Side-chain changes in a nanobody modelled against a DUF448 domain-containing protein

The starting design was a nanobody (VHH) directed at a DUF448 domain-containing protein from the Terrabacteria group.

Target sequence: MADRHLRARDGGRGWLVSTPESPGGGPAATRLPLRTCVGCRRRRPRPDLVRLVAGVAGAVILDIPARAPGRGAYLCRDSGVACLRAAQRRRSLSRSLRVRENDIDPETLGPQLRELAEEDSPSPP

Starting binder sequence: EVQLQASGGGLVQPGGSLRLSCAASGISSSPGFFSWYRQAPGKQREVVATITRRGKPFYQDSVEGRFTISRDMAKNTVYLQMNSLKPEDTAVYFCNAFDFRKPNEEYWGQGTQVTVSS

Modelled complex:
């Protein structure tokens, strides 16, 4: 009897079934799934990170809802530009995604990560 | 109950245009982000475009310059204008809404078929 109860019933298989790689039951701050930023190597709740994937044309792109299937890697949303630079120095992003370093274009991704970091600021008080 | 209704798909010749719409109903405030995803037969689902609450668009590399995402805050509706369509754009298109500040409030629409064929 496989453990399919968390992924919807027998007829509900698909991408919508989350892949909860992180264990539950930690302290309240760690109840959300944790992922590691491939730049700075901190473990953070998934909402604090942005997912990157290989796009159809081969370039690495942002998967902002984080719902695309397949291999993904994460950077901190609040420091995405700095974490992208760190990931490129370590080659950790290309390694995680199994792409060439040239598939990662910081001239395209940097401004997008900066704008996303600014969007993280909720409306001013 | 929140619902996303995607519409505007259809059959079009290469080089043609379509405009997809996704209306959000049953919500009291606009979602922070809308995205369009697509899934072609036998392929993995992929992000096509995302638009933020502030109206800033993000595109997949293969559609940039051809597709335009926009939103109408008063109608809680997101649009995808698709120009210069190619056979490789053939897919079921899905809209998605979410907000990082409310991570449990994510919604998906039903797919709408786009077919580009001569």

No binding measurements entered this work; every structure and outcome was computed. Residues are numbered sequentially along each chain, not by an antibody scheme.

The binder lay across the target loop running from Asp63 to Pro69. Binder residues Phe33, Phe58, Phe98 and Phe100 gathered around target Ile64, while binder Ser35, Tyr37 and Phe98 met target Pro65. The binder's CDR2 faced an acidic target helix bearing Glu115, Glu118 and Glu119, and Glu106 of its CDR3 paired with target Arg67. Each trial altered the best binder sequence so far, called the parent sequence, and was compared with it.

Trial 1. Phe33Lys replaced a CDR1 ring that rested against target Ile64, Leu116 and Glu119. The variant was predicted to bind the target far worse than the parent sequence. It could not be placed reliably on the target, probably because a charged amine is costly to bury beside isoleucine and leucine.

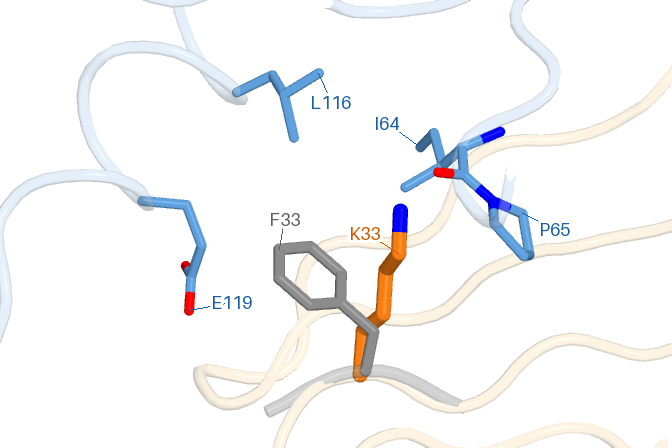
Phe33Lys overlaid on the parent pose, with the old side chain gray, the new one orange, and target Ile64, Pro65, Leu116 and Glu119 blue. Dashes in these pictures mark polar contacts in a single prediction; the text goes by what most predictions agree on, which may be fewer bonds.

Trial 2. Arg101Tyr altered a CDR3 residue that lay against target Pro122. With tyrosine in place, the target was engaged far worse in the model than by the parent sequence. No dependable complex emerged. The proline contact does not explain so large a loss, although the positive charge may have suited this acidic stretch of the target.

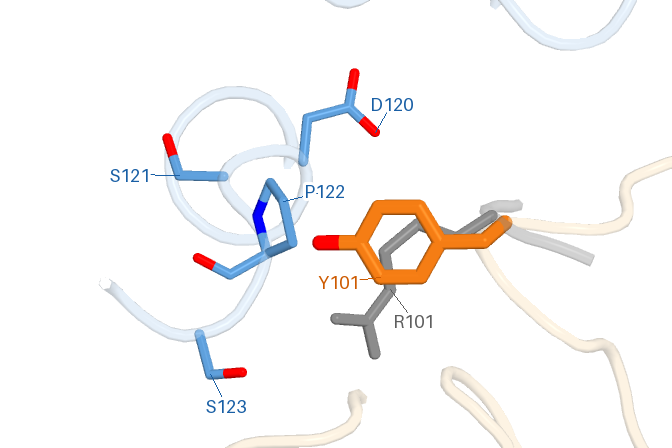
Arg101Tyr overlaid on the parent pose, beside target Asp120, Ser121, Pro122 and Ser123.

Trial 3. Ser35Asp changed a small CDR1 residue in contact with target Pro65. Following this change, the binder was expected to hold the target far less tightly. Its position became uncertain, plausibly because a carboxylate pressed against proline gives up water without gaining a charged partner.

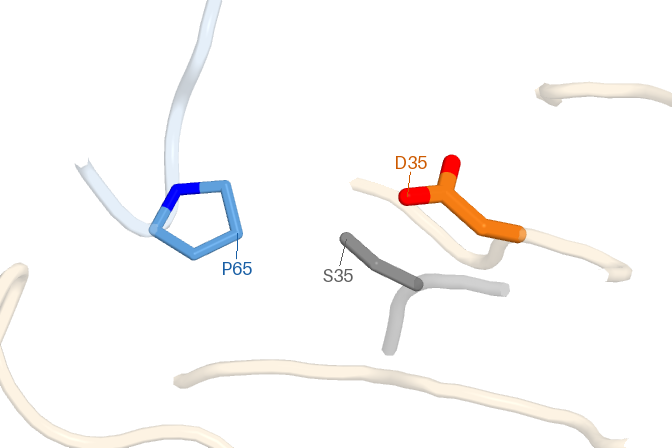
Ser35Asp beside target Pro65.

Trial 4. Arg53Asn + Phe58Tyr altered two CDR2 residues. Arg53 had hydrogen-bonded through its backbone to target Glu119, and Phe58 had touched target Leu62, Ile64, Gln112 and Glu115. The predicted consequence for complex formation was a large loss, and no reliable arrangement was found. Removing a charge near the acidic helix or burying a new hydroxyl could have been responsible; the trial did not separate them.

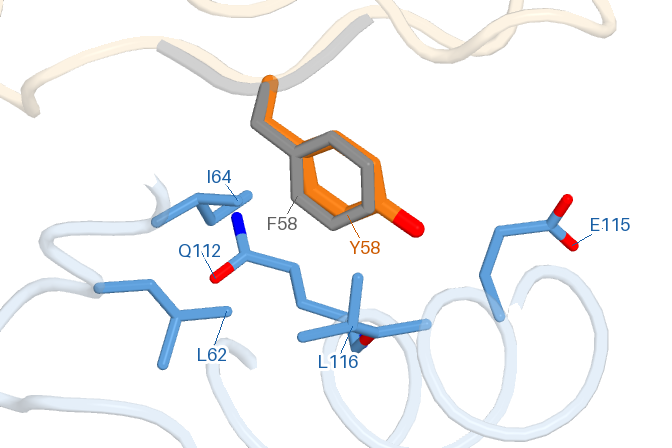
Phe58Tyr overlaid on the parent pose, among target Leu62, Ile64, Gln112, Glu115 and Leu116.

Trial 5. Arg54Leu replaced a CDR2 residue that formed a salt bridge with target Glu118 and leaned on target Glu119. Binding was expected to decrease greatly relative to the parent sequence. The variant had no well-defined placement, which suggests that a hydrocarbon side chain was a poor substitute for arginine among these glutamates.

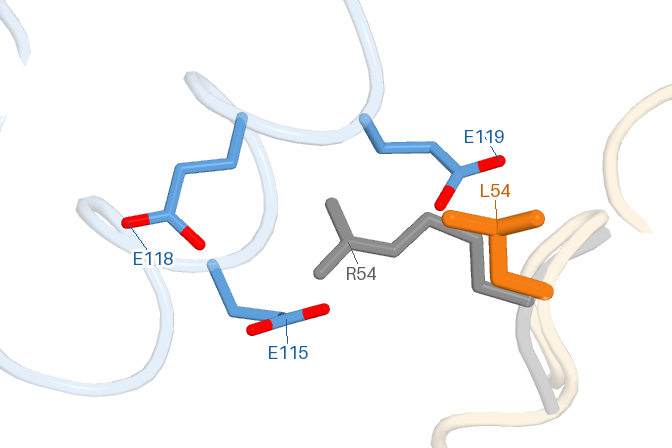
Arg54Leu overlaid on the parent pose, facing target Glu115, Glu118 and Glu119.

Trial 6. Lys56Arg + Phe100Ile changed a CDR2 lysine touching target Glu115 and a CDR3 ring touching target Ile64 and Arg77. The variant was predicted to bind about as well as the parent sequence, which was retained. Binder Arg56 formed salt bridges with target Glu118 and Glu119 and a hydrogen bond to the backbone of target Glu115. Binder Ile100 met target Pro47 and Arg77, while binder Ser35 lost its packing against target Pro65. The new polar contacts may have been offset by poorer packing on the target loop.

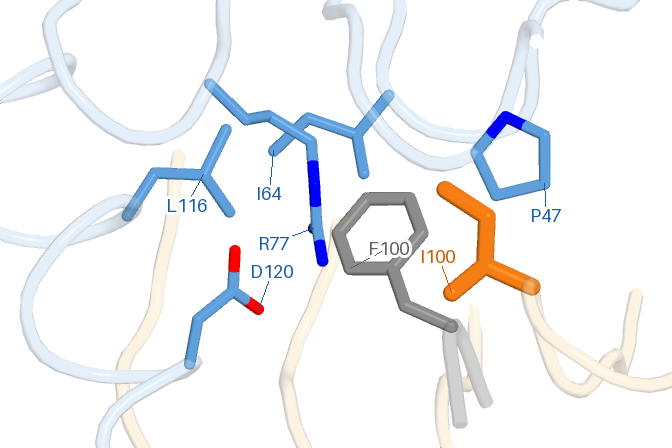
Phe100Ile with target Pro47, Ile64, Arg77, Leu116 and Asp120.

Trial 7. Ser35Arg + Lys56Trp enlarged the binder residues that touched target Pro65 and Glu115, respectively. With both in place, modelled engagement of the target was far worse than for the parent sequence. No trustworthy contacts could be assigned. Arginine may have been too large for the space beside the proline, and tryptophan removed a charge facing the acidic helix, so either could account for the loss.

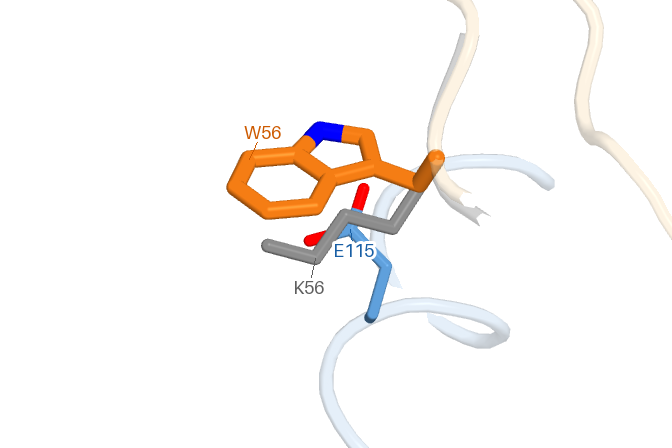
Lys56Trp overlaid on the parent pose, next to target Glu115.

Trial 8. Lys56Arg + Phe100Pro again replaced the lysine on target Glu115 and the ring on target Ile64 and Arg77. Following these changes, the binder was predicted to bind far more tightly, and it became the parent sequence. Binder Arg56 formed salt bridges with target Glu115 and Glu119, whereas binder Pro100 only grazed target Pro47 and Arg77. Binder Glu46 and Arg54 gained hydrogen bonds to the target backbone at Val56 and Glu119, respectively, although binder Phe33, Ser35 and Phe58 each lost some packing. Because this variant differed from that of trial 6 only at position 100, proline was favored over isoleucine there, perhaps because it restrained CDR3 in a suitable shape. The contribution of Arg56 was not isolated.

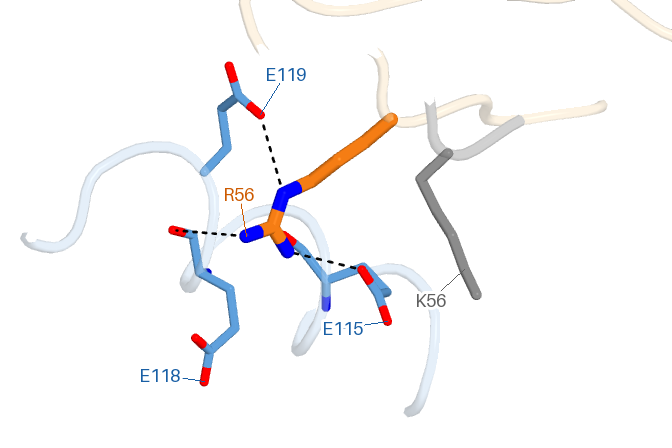
Lys56Arg with target Glu115, Glu118 and Glu119.

Trial 9. Phe58Glu + Glu106Asn removed a ring that now lay against target Ile64, Gln112, Glu115 and Leu116, together with the salt-bridge partner of target Arg67. The computed consequence for complex formation was a loss. The binder adopted a different pose, in which its Glu58 touched target Pro111 and paired with target Arg114, while its Asn106 made no lasting contact. The new ion pair apparently did not compensate for what the two changes removed.

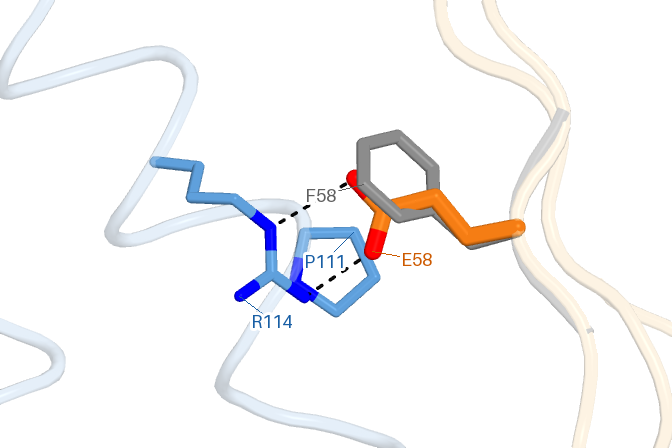
Phe58Glu near target Pro111 and Arg114, with the parent binder overlaid on the new pose.

Trial 10. Arg53Gly + Tyr59Asp changed CDR2 residues whose backbones hydrogen-bonded to target Glu119 and Gln112, respectively. Binding was expected to decrease relative to the parent sequence. Binder Gly53 kept its bond, but binder Asp59 scarcely reached target Gln112. The pose shifted, and despite some new packing, binder Tyr37 lost its hydrogen bonds to target Asp63 and the backbone of target Arg67. Binder Arg101 also approached the like charge of target Arg77. One or both of the original side chains may therefore have helped to orient the binder.

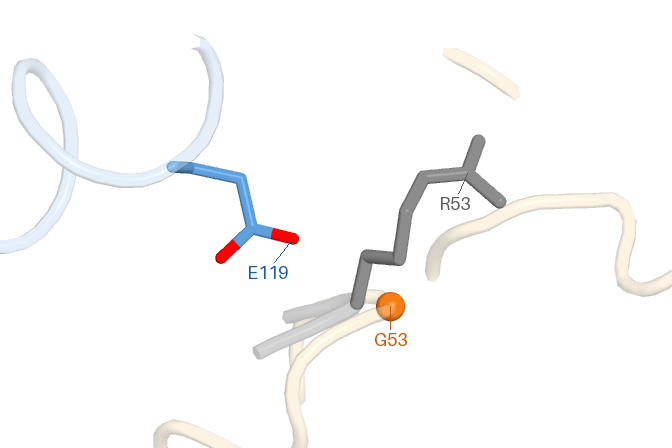
Arg53Gly near target Glu119, with the parent binder overlaid on the new pose.

Trial 11. Ser35Met lengthened a residue that by now only brushed target Pro65. The variant was predicted to bind the target far worse than the parent sequence, and no convincing complex was obtained. Since methionine is uncharged, the result suggested that space at this position was limited, whatever part charge had played for aspartate and arginine.

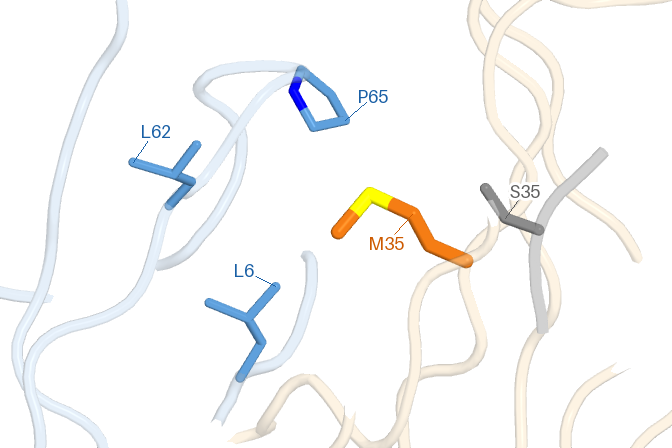
Ser35Met with target Leu6, Leu62 and Pro65.

Trial 12. Arg54His replaced a side chain that now hydrogen-bonded to the target backbone at Glu118, Glu119 and Ser121. With histidine in place, the target was predicted to be engaged worse than by the parent sequence. The binder sat differently, and its His54 made only glancing contact with target Glu115 and Glu119. Like leucine, the shorter and mostly neutral histidine probably lacked the reach and charge that suited this end of the helix.

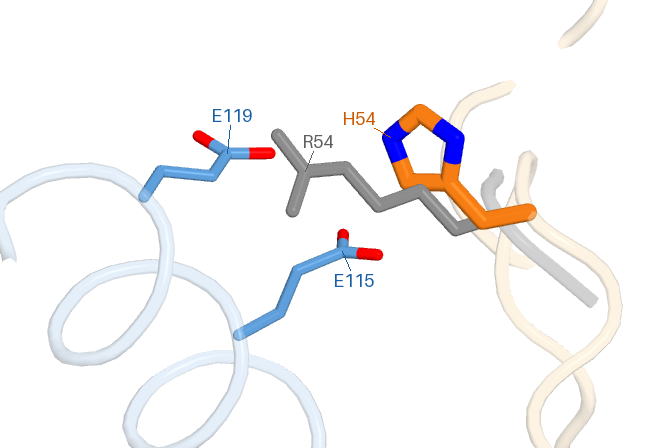
Arg54His near target Glu115 and Glu119, with the parent binder overlaid on the new pose.

Trial 13. Phe33Tyr added a hydroxyl to the ring resting on target Ile64. Following this change, the binder was expected to bind more tightly, and the variant became the parent sequence. Binder Tyr33 preserved that packing and added a hydrogen bond to target Arg77. Unlike lysine, tyrosine apparently satisfied both the nonpolar patch and its polar rim.

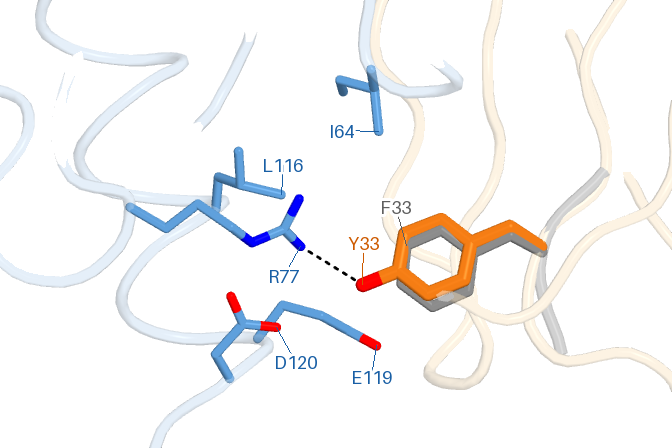
Phe33Tyr among target Ile64, Arg77, Leu116, Glu119 and Asp120, with the parent binder overlaid on the new pose.

Trial 14. Ser35Thr added a methyl group to the serine that lightly touched target Pro65. The predicted consequence for complex formation was a gain, and the change was carried forward. Binder Thr35 now packed against the proline, and the pose shifted. Binder Tyr33 exchanged its hydrogen bond with target Arg77 for one with target Glu119 and settled against target Leu116 and Glu119, while binder Lys43 and Glu46 lost contacts with target Val56. Threonine probably filled a small gap that could not accommodate longer or charged residues.

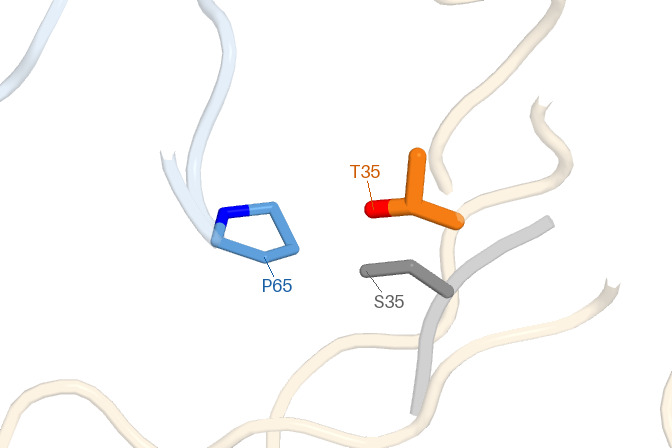
Ser35Thr beside target Pro65.

Trial 15. Tyr33Lys + Phe98Met removed two binder rings, the first in contact with target Ile64, Leu116 and Glu119 and the second with target Ile64 and Pro65. Binding was expected to fall steeply relative to the parent sequence. The variant could not be positioned with any certainty. Trial 1 suggested that lysine alone could explain this, so the effect of methionine remained unresolved.

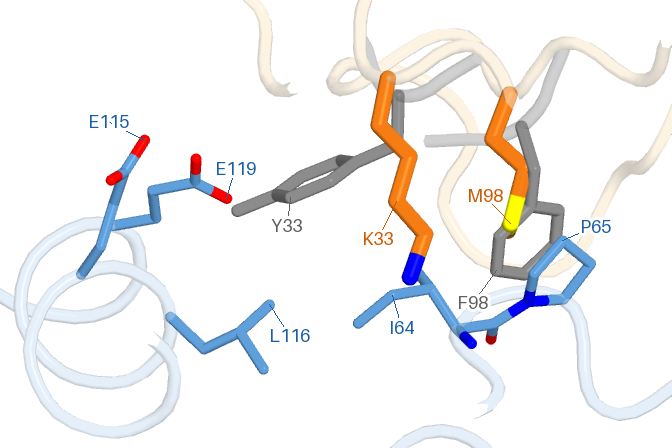
Tyr33Lys + Phe98Met overlaid on the parent pose, with target Ile64, Pro65, Glu115, Leu116 and Glu119.

Trial 16. Phe58Gln replaced a ring that now rested on target Ile61, Leu62 and Gln112. The variant was predicted to bind about equally well, and the parent sequence was kept. Binder Gln58 held the same neighbors and added a hydrogen bond to the backbone of target Leu62. Nearby, binder Thr50 and Thr52 gained contacts with target Gln112 as binder Arg56 lost its own. An aromatic ring thus seemed dispensable here, perhaps because the neutral amide could both pack and bond to the target strand.

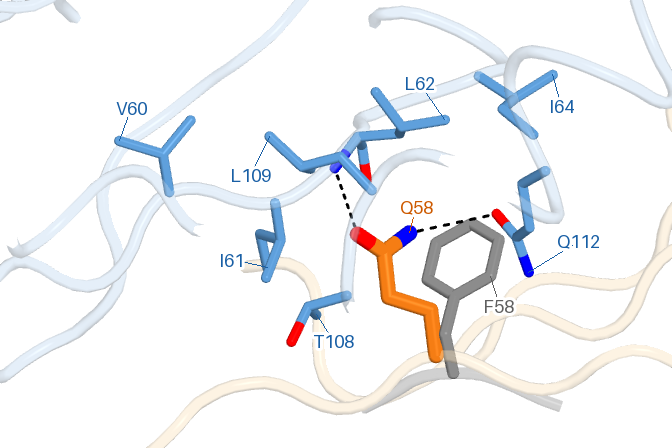
Phe58Gln with target Val60, Ile61, Leu62, Ile64, Thr108, Leu109 and Gln112.

The best design overall was that of trial 14, carrying Phe33Tyr + Ser35Thr + Lys56Arg + Phe100Pro. It was predicted to bind far better than the starting design, and its interface was modelled with confidence.

Final binder sequence: EVQLQASGGGLVQPGGSLRLSCAASGISSSPGYFTWYRQAPGKQREVVATITRRGRPFYQDSVEGRFTISRDMAKNTVYLQMNSLKPEDTAVYFCNAFDPRKPNEEYWGQGTQVTVSS

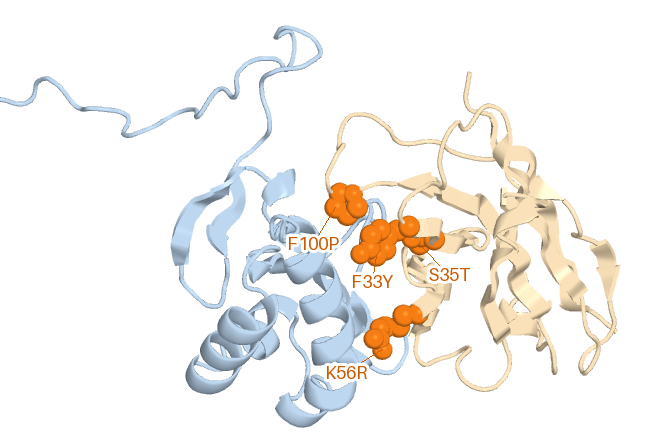
The whole final complex, with the target pale blue, the binder pale orange and the side chains that differ from the start as orange spheres.

Taken together, the predictions favored a binder that covered the target's Ile64 and Pro65 closely and presented positive charge to its acidic helix. On the loop, they favored an aromatic residue at binder position 33, preferably tyrosine, and a small neutral one at 35, preferably threonine. Binder Phe98 shared this patch, with binder Tyr37 bonded to target Asp63 and binder Glu106 paired with target Arg67, although none of these was changed alone. On the helix, binder Arg53, Arg54 and Arg56 paired with target Glu119, Glu118 and Glu115, respectively, and the evidence was most direct for Arg54. Alongside Arg56, proline was preferred at binder position 100, while position 58 accepted phenylalanine or glutamine.

The predictions disfavored lysine at binder position 33, charged or long side chains at 35, leucine or histidine at 54, and tyrosine in place of Arg101. They also disfavored the paired changes that removed binder Arg53 or Glu106.